Side chains at the interface of a minibinder and a DUF2281 protein

Our target was a DUF2281 domain-containing protein from Burkholderiaceae: MQADNRDAYLDKINNGTKQDLDSFLTFFLSECPASMVPSKEEVRRWAEALEARGPEFASDAKAYREWCD

We started from this minibinder of 89 residues: PSLFEKVVAEIRRRGVELSPEVLEEMREEGEEYMEAAKEAGFSERQQMGYFFGGNYVVLKNALAAETDPEKRRALEEAIEVVKEVAKAQ

The predicted pose of the binder on its target:
Amino acid sequence: MQADNRDAYLDKINNGTKQDLDSFLTFFLSECPASMVPSKEEVRRWAEALEARGPEFASDAKAYREWCD
Amino acid sequence: PSLFEKVVAEIRRRGVELSPEVLEEMREEGEEYMEAAKEAGFSERQQMGYFFGGNYVVLKNALAAETDPEKRRALEEAIEVVKEVAKAQ
Repeated sequence: MQADNRDAYLDKINNGTKQDLDSFLTFFLSECPASMVPSKEEVRRWAEALEARGPEFASDAKAYREWCD
Repeated sequence: PSLFEKVVAEIRRRGVELSPEVLEEMREEGEEYMEAAKEAGFSERQQMGYFFGGNYVVLKNALAAETDPEKRRALEEAIEVVKEVAKAQ
């Protein structure tokens, strides 16, 4: 069985407050150099994790999915 | 110097004063985000993004809780420092 390295960073996504995650999203989509942004596949997994948290995160998840398009 | 040392040096160069508590939170959260990215197998550049993202989150939280106009200005300037140091890497 192979542990998926992606799980470690999802702990931050799964446990962060909405304010933390909104700030984190703003940084990556608006502020940081493009070379520092995670791959689209990793951002898609962020969106999936946010959808699983519940409806209060649905707008964040939508923003991430739209970035991946 | 470390990424955090670069951020602190620029904050000091601009004469921006942050509480020791905020600085320690920036370091702790930045390192936690960066370590999570490293464990996920992200590139070194992406790990830097996670570090600066952690600094950004701490500063935005501190700004949201702060009501003193002078302290709010210092936090806003520190946010600009983080963005500029990230661009310089």

The site was largely helical. The binder's third helix lay against a hydrophobic patch formed by the target's F24, F27, F28, M36, P38 and W46. Its second helix met the target's Y9 and K12, and its fourth reached the target's E31. All structures and binding effects here were computed, and would need confirming by experiment. Each variant was compared with the best design so far, which I'll call the reference.

F52N with K87R in the binder was expected to lower affinity for the target. F52, on the third helix, had rested against the target's F27 and M36, whereas asparagine kept only F27. R87, on the fourth helix, gained a salt bridge to target E31 and a hydrogen bond to its backbone. Those polar gains may have been too little to offset the loss of an aromatic ring.

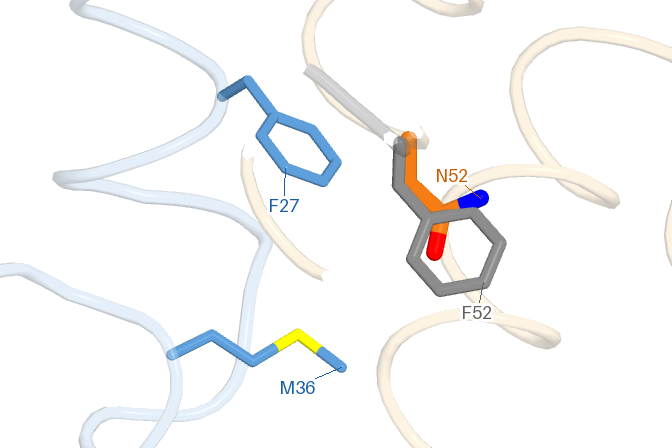
F52N is shown with the old side chain in gray, the new one in orange, and the target's F27 and M36 in blue. Each close-up shows one of several predicted models, with close polar atoms joined by dashes; the description keeps to bonds found in a majority of the models.

The binder was altered by E32Y and A86N, and its predicted grip loosened. Position 32, on the second helix, lost its salt bridge to target K12, and the tyrosine only grazed target D11. N86 pressed against the target's P33 and M36, while binder F52 lost target M36 and binder Y50 lost target W46. Disturbed aromatic packing was a plausible cause.

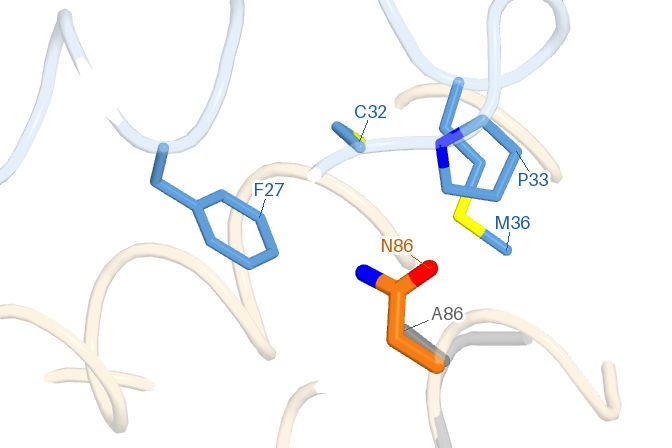
A86N is shown beside the target's F27, C32, P33 and M36.

Following K83R, the binder was predicted to bind less tightly. On the fourth helix, arginine kept both the packing and the salt bridge that lysine had made with target E31. A backbone hydrogen bond between binder E39 and target N5 disappeared, but the contacts offered no clear explanation.

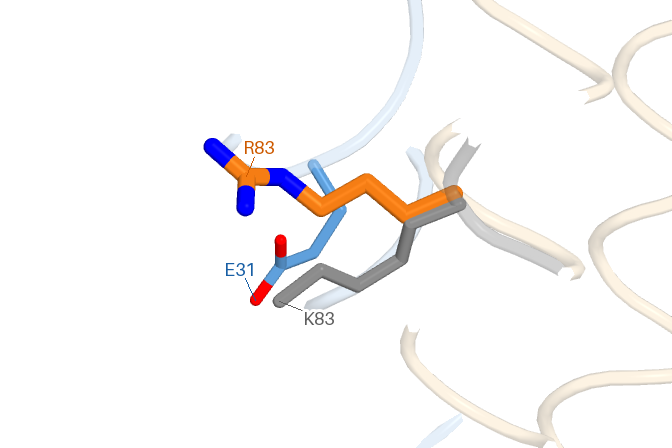
K83R is shown with the target's E31.

E32K was expected to leave affinity about intact, and the reference stayed as it was. The salt bridge to target K12 went, and the lysine found no lasting partner, while binder Y33 picked up target Y9. So that bridge seemed dispensable, and its loss alone was unlikely to explain the earlier result with E32Y and A86N.

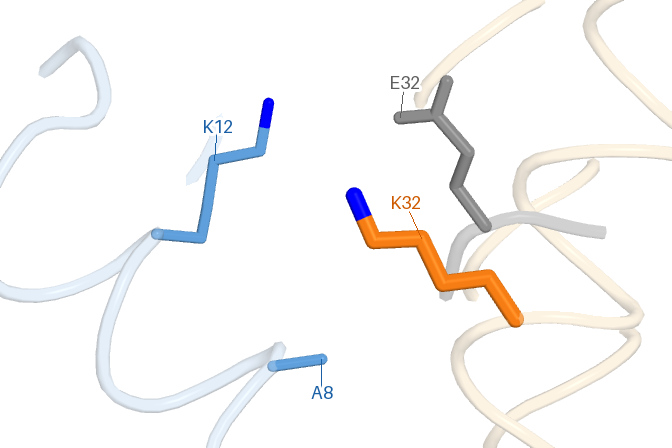
E32K is shown near the target's A8 and K12.

With R45N, the modelled grip stayed much the same. This third-helix position traded a hydrogen bond to target S35 for simple contact. Binder Q46 lost its hydrogen bond to target V37 and binder Y50 lost target P38, but binder A86 settled against the target's P33 and M36, perhaps in compensation. The substitution was not kept.

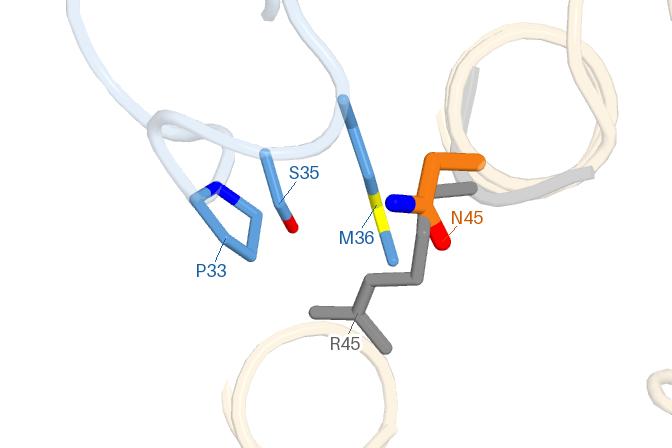
R45N is shown with the target's P33, S35 and M36.

Following G49A and Y56L, both on the third helix, the binder was predicted to bind far less tightly. G49 had lightly touched the target's F27, F28 and M36, and Y56 had lain against the target's S23, F27 and E31. The variant could not be placed reliably on the target, so crowding at 49 and the missing ring at 56 remained guesses.

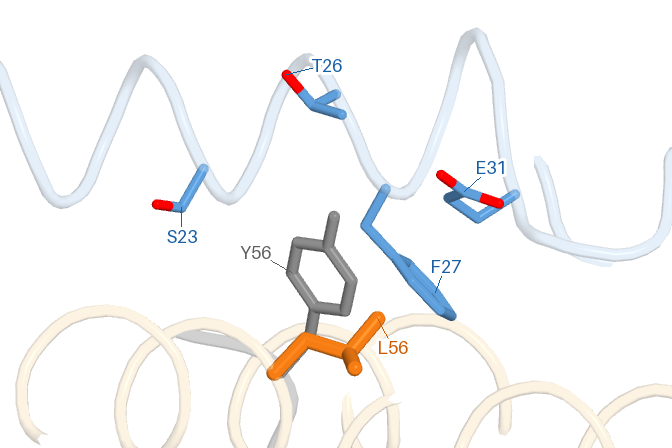
Y56L is laid onto the earlier design's pose, beside the target's S23, T26, F27 and E31.

A86S was expected to make little difference to affinity, and was not carried forward. Alanine had skimmed the target's P33 and M36, and serine added only glancing contacts with the target's F27 and C32. This fourth-helix position apparently accepted either small side chain.

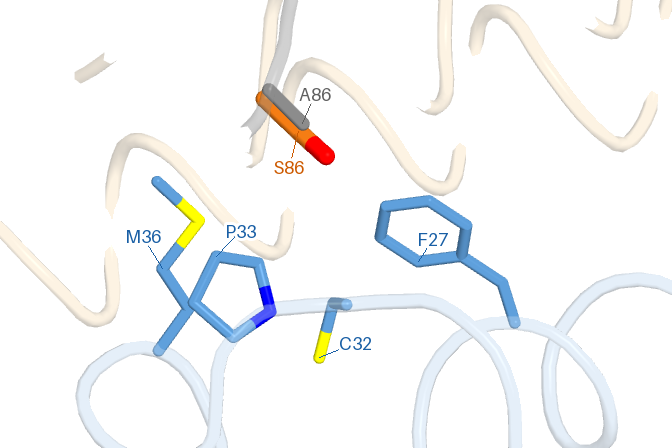
A86S is shown among the target's F27, C32, P33 and M36.

The binder was altered by A40G, which left its computed grip about as it was. Alanine, on the second helix, had leaned on target R6, while glycine merely brushed the target's N5 and R6. The methyl group seemed to contribute little, and the starting design remained the reference.

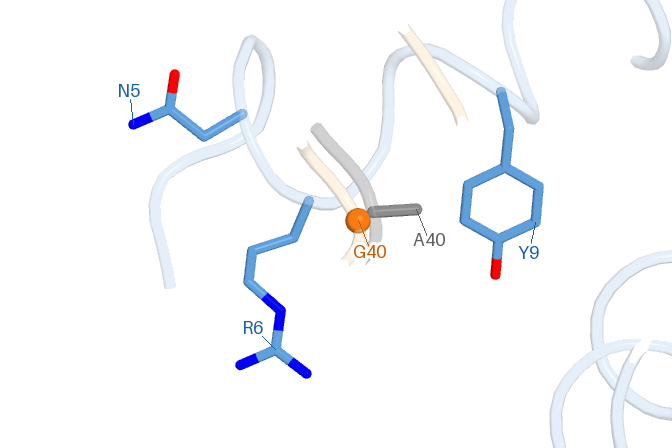
A40G is shown near the target's N5, R6 and Y9.

Following G53A and Y56F, the binder was predicted to bind more tightly. On the third helix, G53 had hardly reached the target's F24 and F27, but alanine nestled against both and against target F28. F56 kept the tyrosine's partners and added target T26. The methyl probably filled a small hollow among the aromatic rings, and shedding the hydroxyl may have helped too, though the two effects could not be separated. Both substitutions entered the reference.

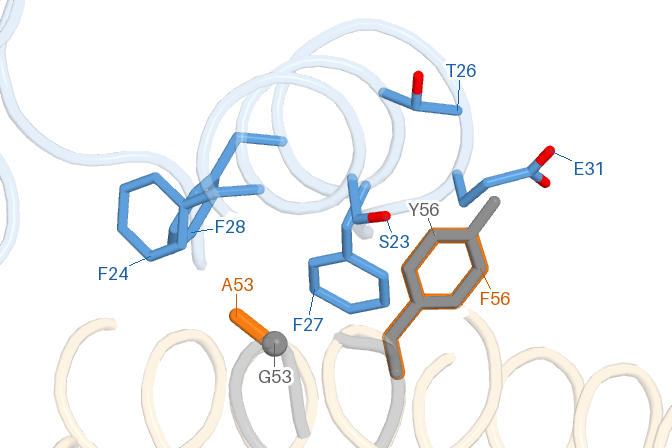
G53A and Y56F are shown with the target's S23, F24, T26, F27, F28 and E31.

K38R with F42L was expected to lower affinity. Position 38, on the second helix, had no stable target contact with either side chain. In the following loop, F42 had rested on target E42, which leucine scarcely reached. Binder Y50 gained a hydrogen bond to that glutamate, but both it and binder Q46 lost target P38. The loop's ring may have helped seat its neighbours.

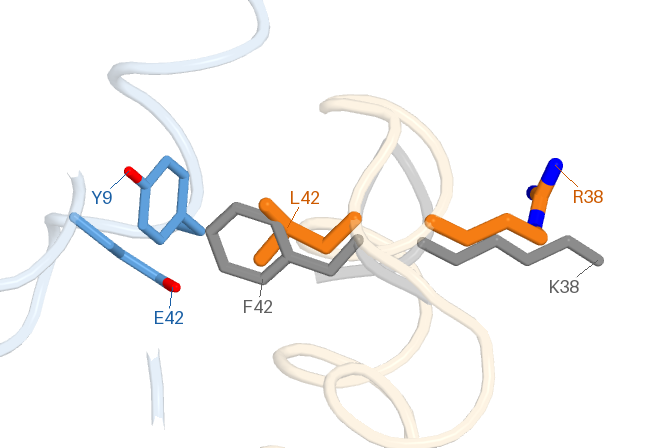
K38R and F42L are shown with the target's Y9 and E42.

The binder was altered by E29D and K83M, and its modelled grip weakened. On the second helix, the shorter aspartate lost the salt bridge to target K12. Methionine lay against the target's F27 and E31 but could not pair charges, although binder K87 took up a bridge to E31. Losing either original bridge could have been responsible.

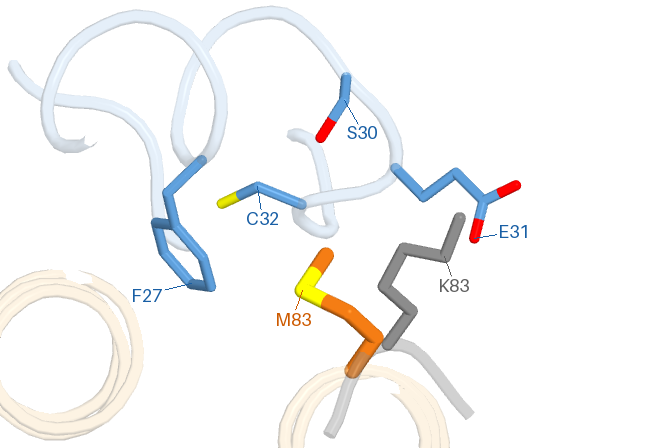
K83M is shown beside the target's F27, S30, E31 and C32.

Following M48Q, predicted binding was weaker. This third-helix position touched target M36 both before and after, so no lost contact accounted for the result. I would infer that a polar amide made a poorer neighbour for that hydrophobic side chain.

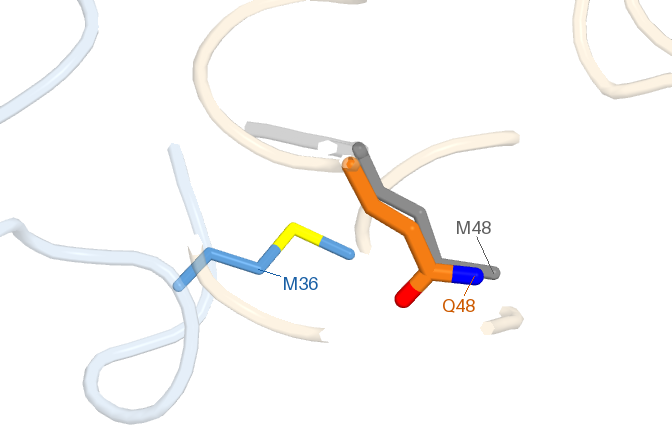
M48Q is shown against the target's M36.

K60R was expected to reduce affinity. Further along the third helix, arginine preserved the lysine's contact with target S23 and added a hydrogen bond to it. The contacts left this result unexplained, though in general an exposed hydrogen bond can be worth little, because water competes for both partners.

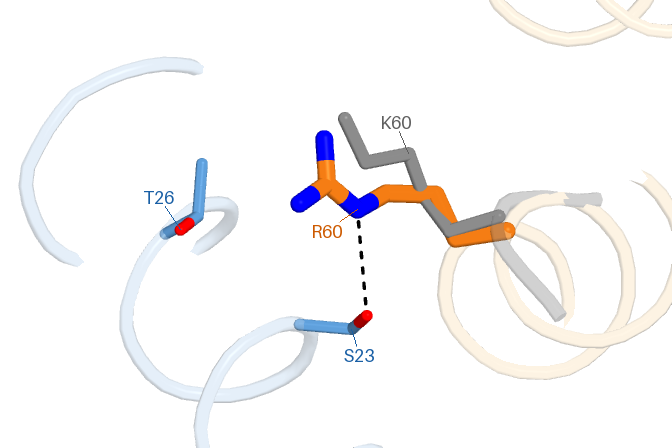
K60R is shown with the target's S23 and T26.

The binder was altered by G54I, and its predicted grip tightened. Glycine had made no lasting contact, whereas isoleucine reached from the third helix to the target's K12 and F24. Binder Y33 also gained contact with the target's Y9 and D11, including a hydrogen bond to the D11 backbone, while binder F56 let go of target E31. The branched hydrophobic side chain probably filled unused space, and this variant became the reference.

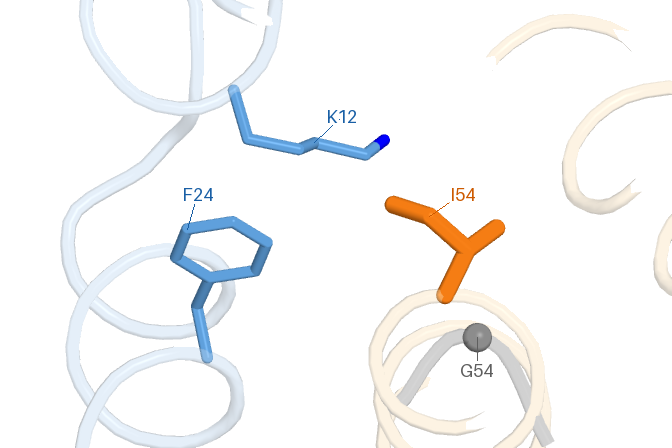
G54I is shown with the target's K12 and F24.

Following Y50S and F56W, the binder was predicted to bind far less tightly. Y50, on the third helix, had spanned the target's Y9, F24, F28, P38 and W46, and serine retained only Y9. Tryptophan hydrogen-bonded to the backbone of target S23 and exchanged target T26 for E31, while binder I54 lost target F24. Emptying the tyrosine's pocket seemed the likeliest cause, but the bulkier ring at 56 may have contributed.

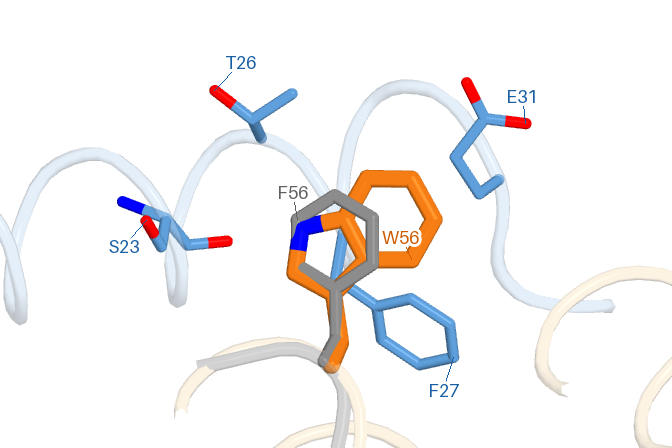
F56W is shown beside the target's S23, T26, F27 and E31.

Q46D was expected to lower affinity. From the third helix, glutamine had hydrogen-bonded to the backbone of target V37 and rested on target P38. Aspartate only skimmed that stretch. Being shorter, charged and without an amide donor, it was presumably ill suited to the same role.

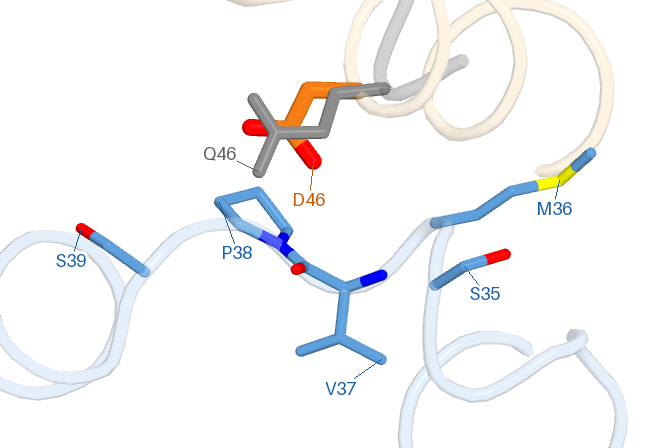
Q46D is shown along the target's S35, M36, V37, P38 and S39.

The binder was altered by E29K and F56Y, and its computed grip loosened greatly. Lysine at 29 gave up the salt bridge to target K12 and may have been repelled by it. Tyrosine at 56 returned to its earlier contacts, touching target E31 instead of T26. Either substitution, or both, could have been behind the drop.

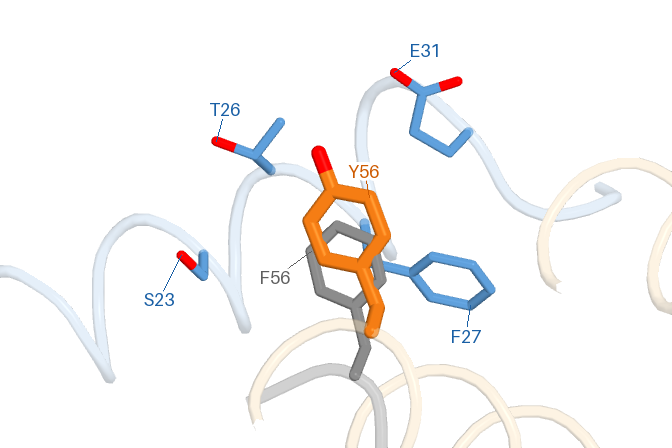
F56Y is shown with the target's S23, T26, F27 and E31.

Following A53Q, the binder was predicted to bind much more weakly. Glutamine still touched the target's F24, F27 and F28, but binder Y50 lost target F24 and binder Y33 lost target D11. A longer, polar side chain probably crowded a hydrophobic hollow that suited a methyl group.

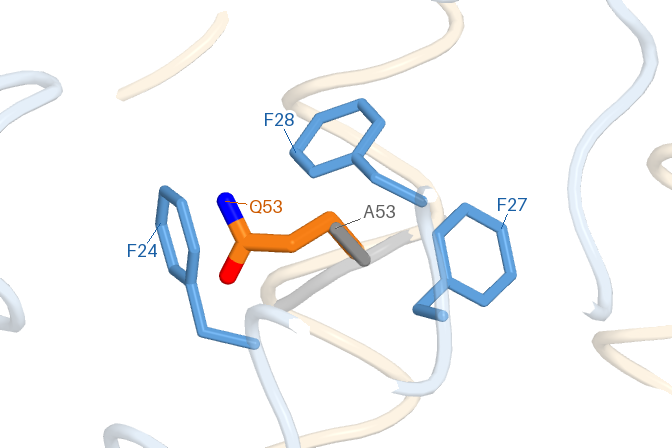
A53Q is shown among the target's F24, F27 and F28.

The best design overall carried G53A, G54I and Y56F, had a confidently modelled interface, and was predicted to bind far better than the start: PSLFEKVVAEIRRRGVELSPEVLEEMREEGEEYMEAAKEAGFSERQQMGYFFAINFVVLKNALAAETDPEKRRALEEAIEVVKEVAKAQ

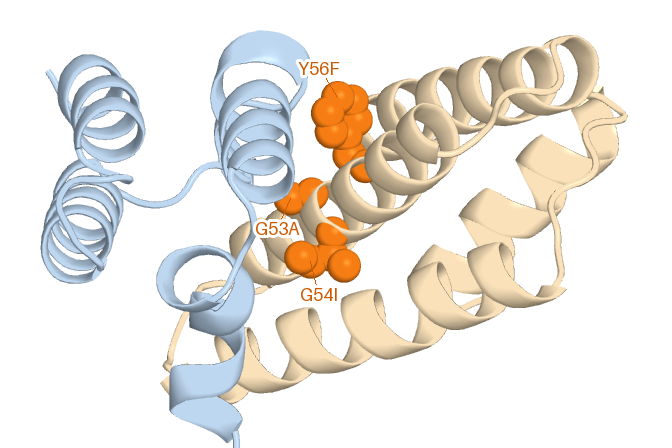
The whole final complex is shown with the target in pale blue, the binder in pale orange, and the side chains from G53A, G54I and Y56F as orange spheres.

So what did this target want from a binder? The predictions favored a third helix with closely fitted, largely nonpolar side chains facing the target's F24, F27 and F28. On the binder, that meant tyrosine at 50, a small alanine at 53, a branched isoleucine at 54 and phenylalanine at 56, with M48 and F52 covering target M36 and F42 in the loop alongside. Of these, only positions 48, 53 and 54 were changed on their own, so the rest were less certain.

Around that core, the predictions favored keeping binder Q46 for the target's backbone, binder K83 for target E31, binder K60 beside target S23 and, more tentatively, binder E29 for target K12. Binder positions 32, 40, 45 and 86 tolerated the single substitutions tried. The predictions argued against polar side chains on the hydrophobic patch, especially a bulky one at 53, and against arginine at 60 or 83, even where it added a hydrogen bond.